# Editing a nanobody against an SGNH hydrolase-type esterase domain-containing protein from Peronosporaceae

Target sequence: MVTRYRWFIDSALPVIKRELSGEVRPPSLITLWLGANDAALPDGTAARQHVPLAAYKDNLVTIVHTFQTKAPEACILLITPPHVDDAVRKLCSPSGCADRTDAAAGEYARACVEVARDLGMNVLDLYSFFHMLPEKDRAACLDDGLHFTAMGNRLVDEQLQAKISEVFPGLRKQLEAWQFPDFHIWIDA

Starting nanobody (both chains are numbered sequentially): QVQLQESGGGLVQAGGSLRLSCAASGRSIRNYRMGWFRQAPGKEREFVTAISSDGSTANYADSVKGRFTISRDNAKNTAYLQMNSLKPEDTAVYYCAGAIEVPGRPGRDRVYWGQGTQVTVSS

Folding the sequences together gives this model.
């Protein structure tokens, strides 16, 4: 299935073309936040979104190499899939069958970290971050067990800013002039 | 905004029965999938059961299947949990929840929560 790869191209290319329009410089930062939909269970109600784990890893490698070619000066940060609230997903699934689980999200998060290590890329491990929170706080970050509440979005933003300052310290000055972060790949459910 | 209020909790001996009610106000629940969750002291909140907006499909956690029955009365804007053959392990705060059921629309569903009602099953 190449739906997520084509969606990535459709989401990423408009930003890249804008930066190369002849009036702007290449992007300074590219964040890759993929895998929440790819981790959809193959036999659940969102099975059409499922991407096998090996293909997810290969797609990440391909995407990173594509950006290294098209935007060689950009800093690249991988971001793992976050946690899932298994109990709430059972309420929100129309069939009552699981469409996502926290265990599957963790499997893809670990694969994302592994790919980042193998490629020498920086990674923000949101899955591990949310699992270090008390259960009640972790649960309050998700609305329907998958999408972030305002609290969840705030914590993600704080973690992203902290990670960028940690691993790309020279980039912080540049980002004061730009909306932060200046480029995203979003996974739509 | 829908607001949910649970009632019917209390103390019951093992083997007994209780019926919980979840009264909704502010909006009709006819388009909402309604469910029950529970949280025992020191444990994570767990799914108990849910019922579709039209009442045609219900699913249950394995630990309660055959003992608990979810139902709804959309005219009374209320969901119910009939709990039979109660065990000490069923002791928990029980929460009602509702999620809007919008077929075919991608995106998030907002989940609304009740305040919880205590169920205590003595041995």
């Amino acid at each position: 299935m190449v739906t997520r790869y084509r969606w990535f191209i459709d989401s990423a290319l408009p930003v890249i073309k804008r930066e190369l329009s002849g009036e702007v410089r290449p992007p300074s930062l590219i964040t890759l936040w993929l895998g929440a939909n790819d981790a959809a269970l193959p036999d659940g109600t969102a099975a059409r979104q499922h991407v096998p784990l090996a293909a997810y890893k290969d797609n990440l490698v391909t995407i990173v190499h594509t950006f290294q070619t098209k935007a060689p000066e950009a800093c690249i940060l991988l971001i793992t899939p976050p946690h899932v609230d298994d109990a709430v997903r059972k309420l929100c699934s129309p069939s009552g069958c699981a469409d996502r689980t926290d265990a599957a999200a963790g499997e893809y998060a670990r694969a994302c970290v592994e790919v980042a290590r193998d490629l020498g890329m920086n990674v923000l491990d949101l899955y591990s971050f949310f699992h270090m929170l008390p259960e009640k706080d972790r649960a309050a970050c998700l609305d329907d067990g998958l999408h972030f509440t305002a609290m969840g979005n705030r914590l993600v933003d704080e973690q992203l800013q902290a990670k960028i300052s940690e691993v790309f310290p020279g980039l912080r000055k540049q980002l004061e002039a730009w909306q932060f972060p200046d480029f995203h790949i979003w996974i739509d459910a | 905004q829908v607001q949910l209020q649970e009632s019917g909790g209390g103390l019951v001996q093992a083997g007994g029965s209780l019926r919980l009610s979840c009264a909704a106000s502010g909006r009709s629940i006819r388009n909402y999938r309604m469910g029950w969750f529970r949280q025992a002291p020191g444990k994570e909140r767990e799914f108990v059961t849910a019922i579709s907006s039209d009442g045609s499909t219900a699913n249950y956690a394995d630990s309660v299947k055959g003992r608990f029955t979810i139902s709804r009365d959309n005219a009374k804007n209320t969901a119910y949990l009939q709990m039979n053959s109660l065990k000490p392990e069923d002791t928990a705060v029980y929460y009602c929840a509702g999620a809007i059921e919008v077929p075919g629309r991608p995106g998030r569903d907002r989940v609304y929560w009740g305040q919880g009602t205590q169920v205590t099953v003595s041995s």

Nothing was measured in the laboratory; all structures and effects on binding are a model's predictions.

## Trial 1: A50Y + R108H

In the binder, A50 of CDR2 lay against target L91, while R108 of CDR3 packed on target H147 and hydrogen-bonded to the F148 backbone. The predicted verdict on A50Y + R108H was a gain, and this became the parent sequence.

Y50 kept the L91 contact, reached target G96 and hydrogen-bonded to the P94 backbone. H108 retained only H147. The ring's longer reach may have helped, although neither edit was tested alone.

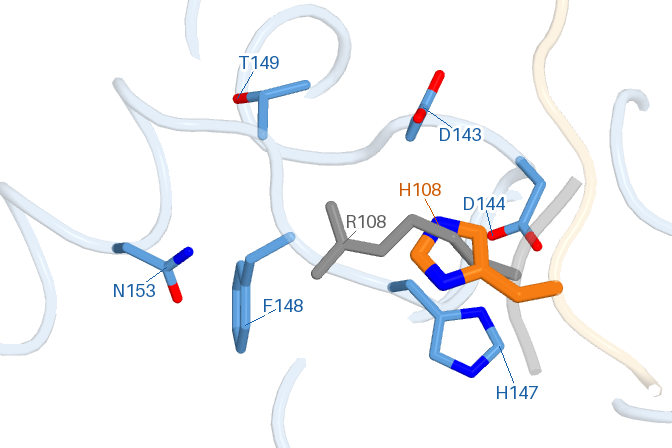
R108H near target H147 and F148, with the old side chain gray, the new one orange and target residues blue. Here and below, any dashes link polar atoms that lie close in one sampled model; only those that persist from model to model count as bonds in the text.

## Trial 2: N59R + H108A

Binder N59, in CDR2, touched target G96 and hydrogen-bonded to its backbone; binder H108 rested on target H147. What followed from N59R + H108A was a large predicted impairment.

No reliable binding mode emerged. Arginine may have been too long for the backbone bond, or alanine too short to reach H147.

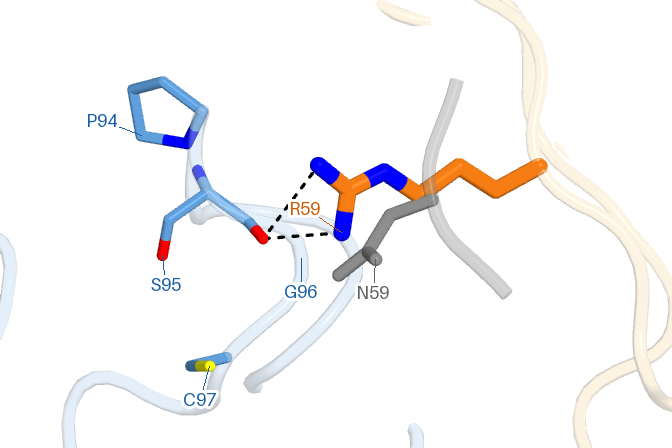
N59R beside target P94, S95 and G96.

## Trial 3: Y50N

Binder Y50 spanned target L91 and G96 and bonded to the P94 backbone. Carrying Y50N, the modelled complex appeared far less stable than the parent's.

The binder could not be placed with confidence. A small polar amide probably covered L91 poorly, though size was not the whole explanation, since the starting design had docked with alanine here.

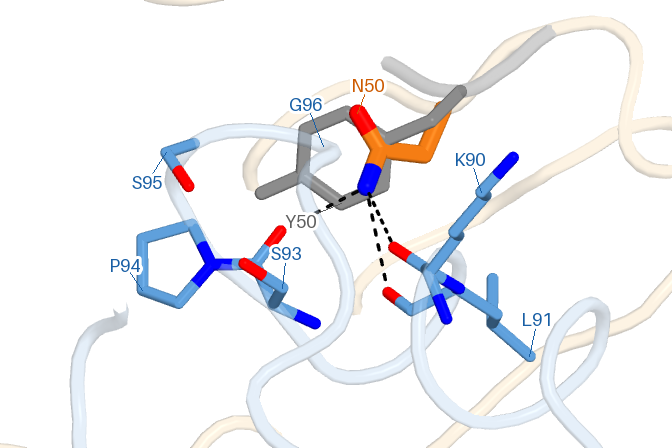
Y50N near target L91, P94 and G96.

## Trial 4: Y50A + G107D

Binder Y50 lay on target L91 and G96, while G107 in CDR3 only grazed target D144 and H147. With Y50A + G107D applied, predicted binding went down sharply.

The model found no convincing arrangement. Alanine gave up the ring, and aspartate may have brought negative charge too close to D144; their effects could not be separated.

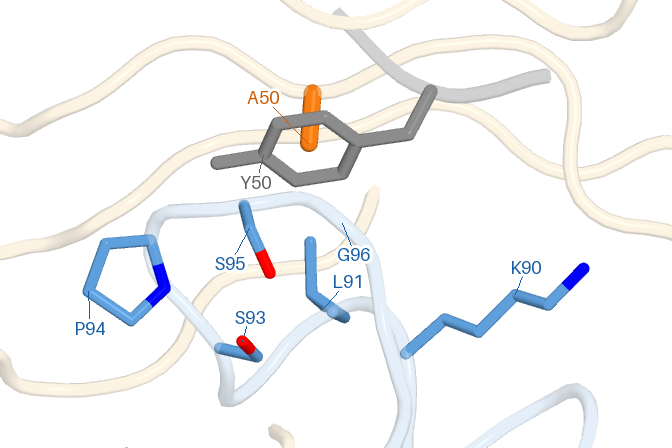
Y50A near target L91, P94 and G96.

## Trial 5: R110N

R110, in the binder's CDR3, formed a salt bridge with target D143. For R110N, the computed verdict was a heavy loss.

The binder's position became uncertain. Asparagine is shorter and uncharged, so this lone edit suggested that the salt bridge was an important anchor.

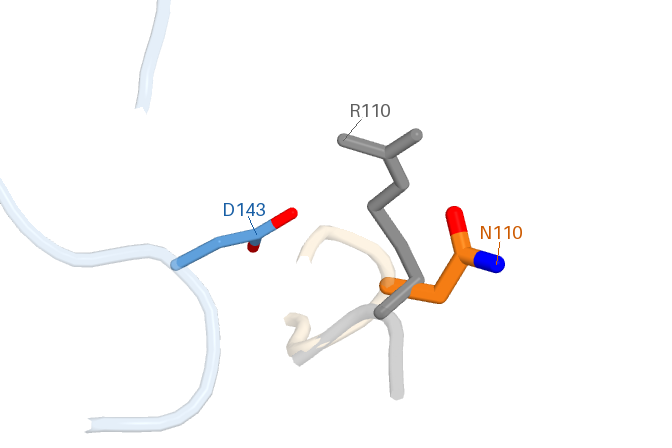
R110N, laid onto the earlier design's pose, beside target D143.

## Trial 6: H108R + D109F

Binder H108 packed on target H147. Its neighbor D109 touched target C92 and made a backbone hydrogen bond to D144, placing two negative charges close together. H108R + D109F brought a predicted enhancement, and both edits entered the parent sequence.

R108 regained its bond to the target F148 backbone. F109 kept the backbone bond and packed on both C92 and D144, while binder V111 gained packing and a backbone bond with target D143. Exchanging repulsion for packing was a plausible benefit, but the restored arginine may have shared the credit.

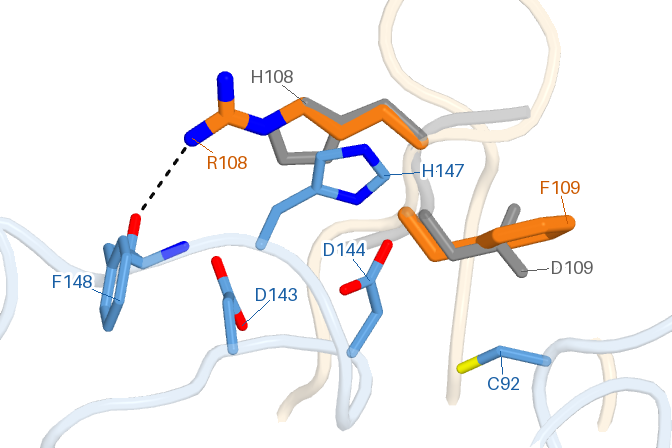
H108R + D109F among target C92, D143, D144, H147 and F148.

## Trial 7: G35M

G35, in the binder's CDR1, made only glancing contact with target L91. With G35M, the predicted complex looked much less stable than the parent's.

No dependable pose remained. Glycine has no side chain, and methionine probably filled space that L91 needed.

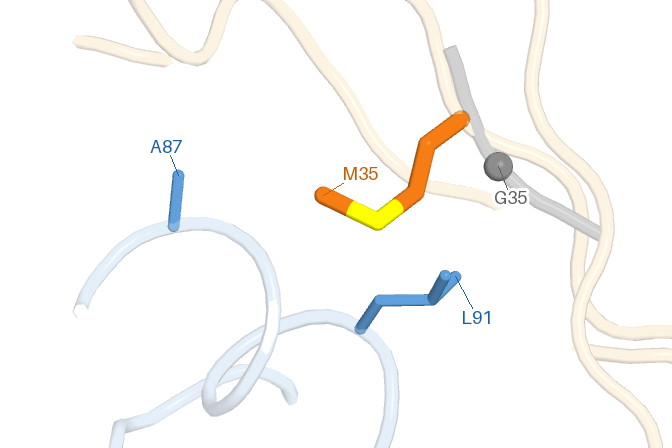
G35M near target A87 and L91.

## Trial 8: G35V + R108Y

Binder G35 skimmed target L91, and binder R108 engaged target H147 and the F148 backbone. Once G35V + R108Y was applied, expected binding fell steeply.

The model could not settle on a complex. Even valine may have crowded L91, but replacing arginine with a stiffer, neutral ring could also have contributed.

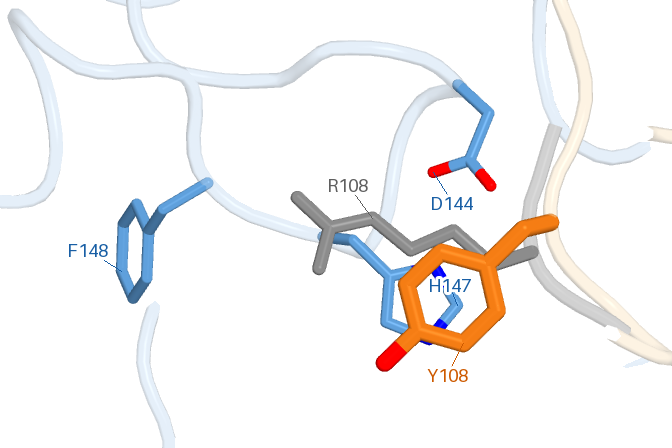
R108Y near target D144, H147 and F148.

## Trial 9: Y50H

In the current parent, binder Y50 packed on target L91, S95 and G96. The predicted verdict on Y50H was a gain, and it was carried forward.

H50 hydrogen-bonded to the target's K90 and L91 backbone and packed on L91 and P94. Binder R33 and F47 also settled against L91, and N59 bonded to the target P94 backbone, although R33 and R108 each lost a bond to the target backbone. Histidine seemed to combine a ring for packing, which asparagine lacked, with polar atoms better placed than tyrosine's.

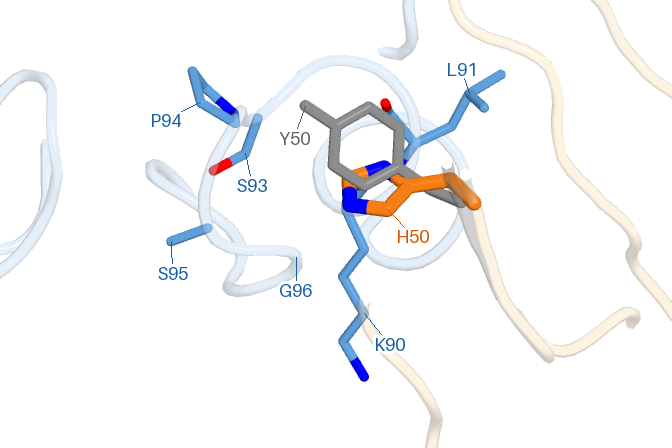
Y50H beside target K90, L91 and P94.

## Trial 10: A99Y + F109L

In the binder's CDR3, A99 touched target L91, while F109 covered target C92 and D144 and made a backbone bond to the latter. A99Y + F109L led to a severe predicted impairment.

No trustworthy pose was found. Tyrosine may have overfilled the space around L91, or leucine may have substituted poorly for the flat ring.

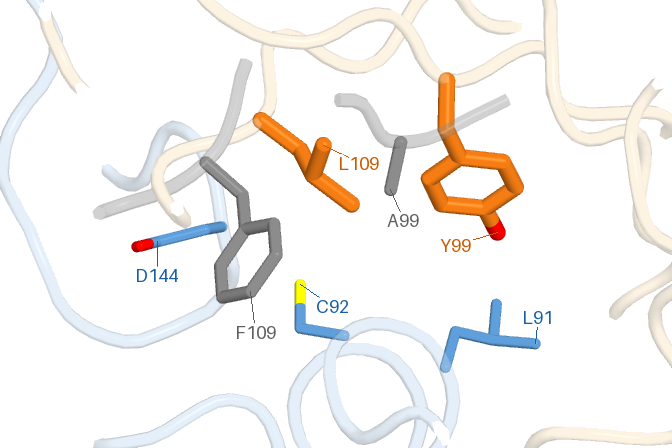
A99Y + F109L near target L91, C92 and D144.

## Trial 11: R105S

Binder R105, also in CDR3, had no lasting contact with the target. Carrying R105S, the modelled complex appeared about as stable as the parent's, and the edit was not kept.

S105 made no consistent contact either, which probably explained why size and charge mattered little here.

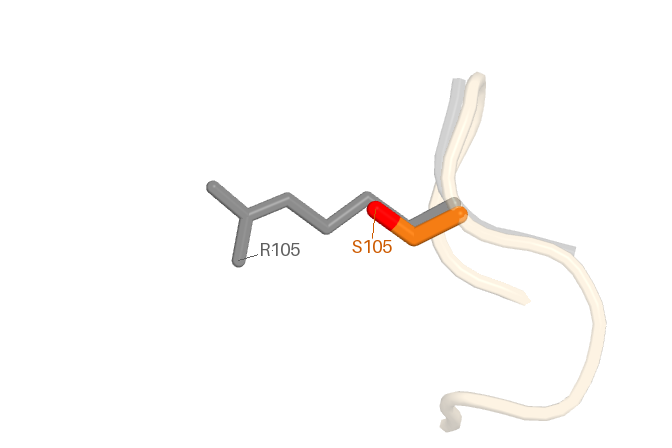
R105S, with no target residue close enough to be drawn.

## Trial 12: G35R

Binder G35 sat just within reach of target L91. With G35R, predicted binding dropped a long way.

Again the binder had no clear placement. Charged arginine fared like nonpolar methionine, pointing to lack of room as the likely problem.

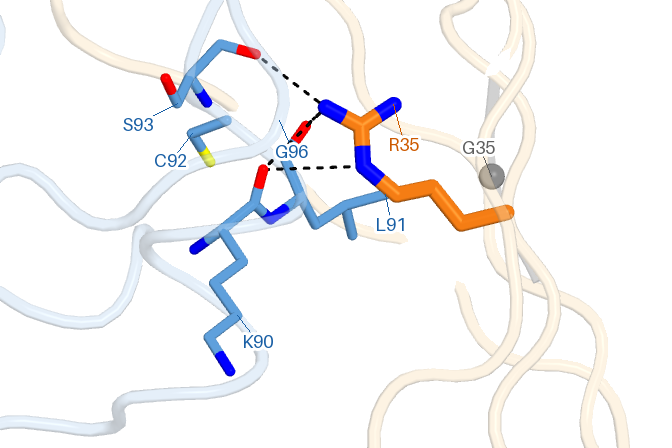
G35R near target K90, L91 and C92.

## Trial 13: R33G + R108G

R33, in the binder's CDR1, packed on target L91, and binder R108 on target H147. The computed verdict on R33G + R108G was a large loss.

G33 only brushed L91, and G108 hardly reached target D144 and H147. Binder F47 lost L91, and binder H50 and N59 lost bonds to the target's K90 and P94 backbone, respectively. A new backbone bond from binder G107 to target R89 apparently could not compensate.

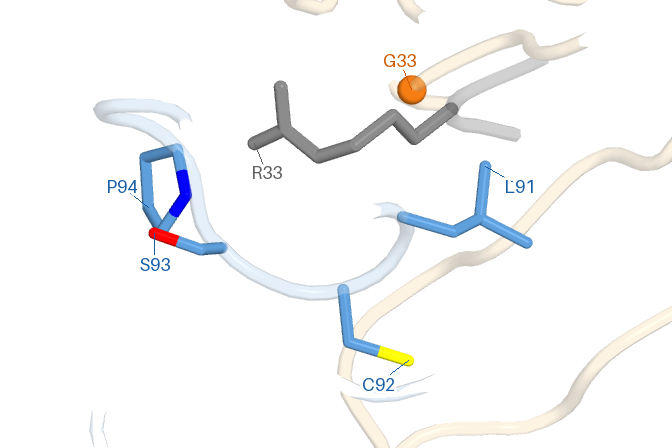
R33G near target L91, C92, S93 and P94.

## Trial 14: R33G

Here only binder R33, which lay on target L91, was changed. R33G produced a predicted impairment, milder than the double edit's.

G33 scarcely met L91, and binder F47 again lost it. Binder H50 traded its bonds to the target's K90 and L91 backbone for one to S93, while binder T57 and G107 reached target S95 and R89, respectively. R33 thus seemed to hold L91 in place, and the comparison with trial 13 implied that R108 contributed too.

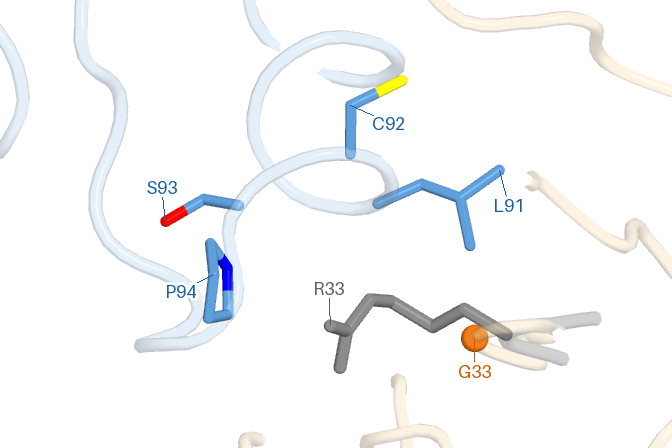
R33G as a single edit, near target L91 and S93.

## Trial 15: G35L + R110Y

Binder G35 lightly touched target L91, and binder R110 paired with target D143. Carrying G35L + R110Y, the computed complex appeared far less stable than the parent's.

No credible pose resulted. Crowding at L91 or removal of the salt bridge might each have sufficed, judging from the earlier single edits.

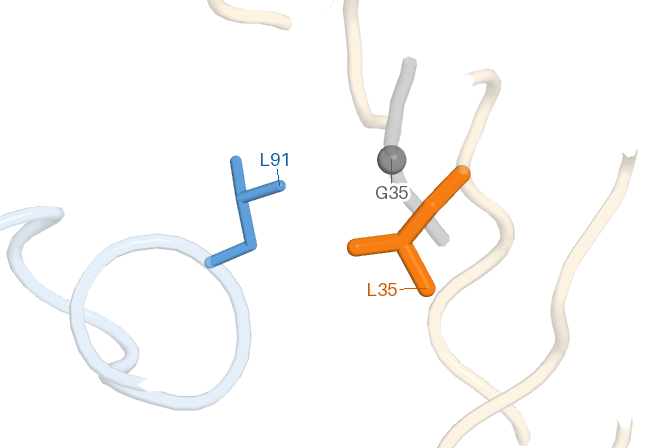
G35L beside target L91.

## Trial 16: F109L + V111S

Binder F109 packed on target C92 and D144, and binder V111 on D143 and D144; their backbones bonded to D144 and D143, respectively. With F109L + V111S applied, predicted binding went down greatly.

L109 kept its packing partners but lost its backbone bond. S111 hydrogen-bonded to the D143 backbone but no longer packed. Although binder R110 gained packing on D143, framework residues F37, E44 and F47 lost target V88, E135 and A87, respectively. Together, the smaller side chains may have shifted the whole interface.

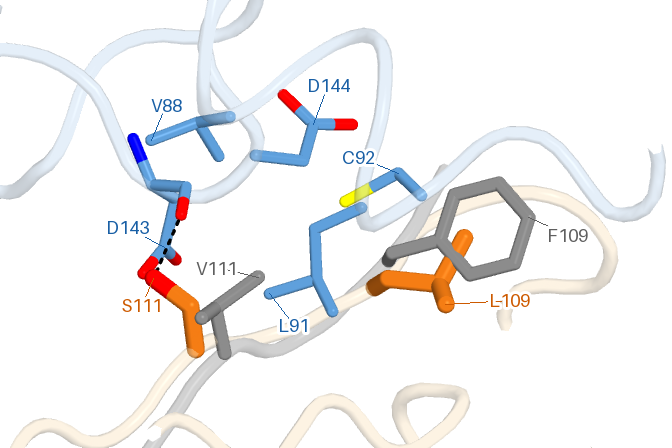
F109L + V111S near target C92, D143 and D144.

## What this target wants from a binder

The best design came from trial 9. It differed from the start by A50H + D109F, had a confidently modelled interface and was predicted to bind far better.

Final sequence: QVQLQESGGGLVQAGGSLRLSCAASGRSIRNYRMGWFRQAPGKEREFVTHISSDGSTANYADSVKGRFTISRDNAKNTAYLQMNSLKPEDTAVYYCAGAIEVPGRPGRFRVYWGQGTQVTVSS

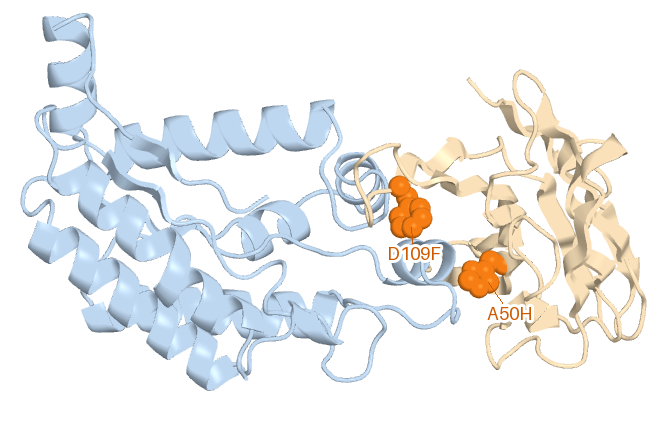
The final complex, with the target pale blue, the binder pale orange and the changed side chains as orange spheres.

The predictions favored enclosing the target's helical L91 with binder R33, F37, F47, H50 and A99, while leaving room at G35. At binder position 50 they preferred a compact ring able to hydrogen-bond to the target backbone, with N59 bonding to the adjoining loop.

Along the target's D143–H147 loop, they favored a long side chain at binder position 108, an aromatic at 109, a positive charge at 110 and nonpolar packing at 111, though only 110 was edited alone. Binder framework contacts, including R45 with target D85, Q39 with E135 and W113 with V88, completed the interface but were never edited.

The predictions argued against adding bulk at binder position 35, putting asparagine at 50, stripping the side chain from R33 or breaking the salt bridge to target D143. Paired edits also suggested, less firmly, avoiding a large residue at 99 or acidic residues facing target D144.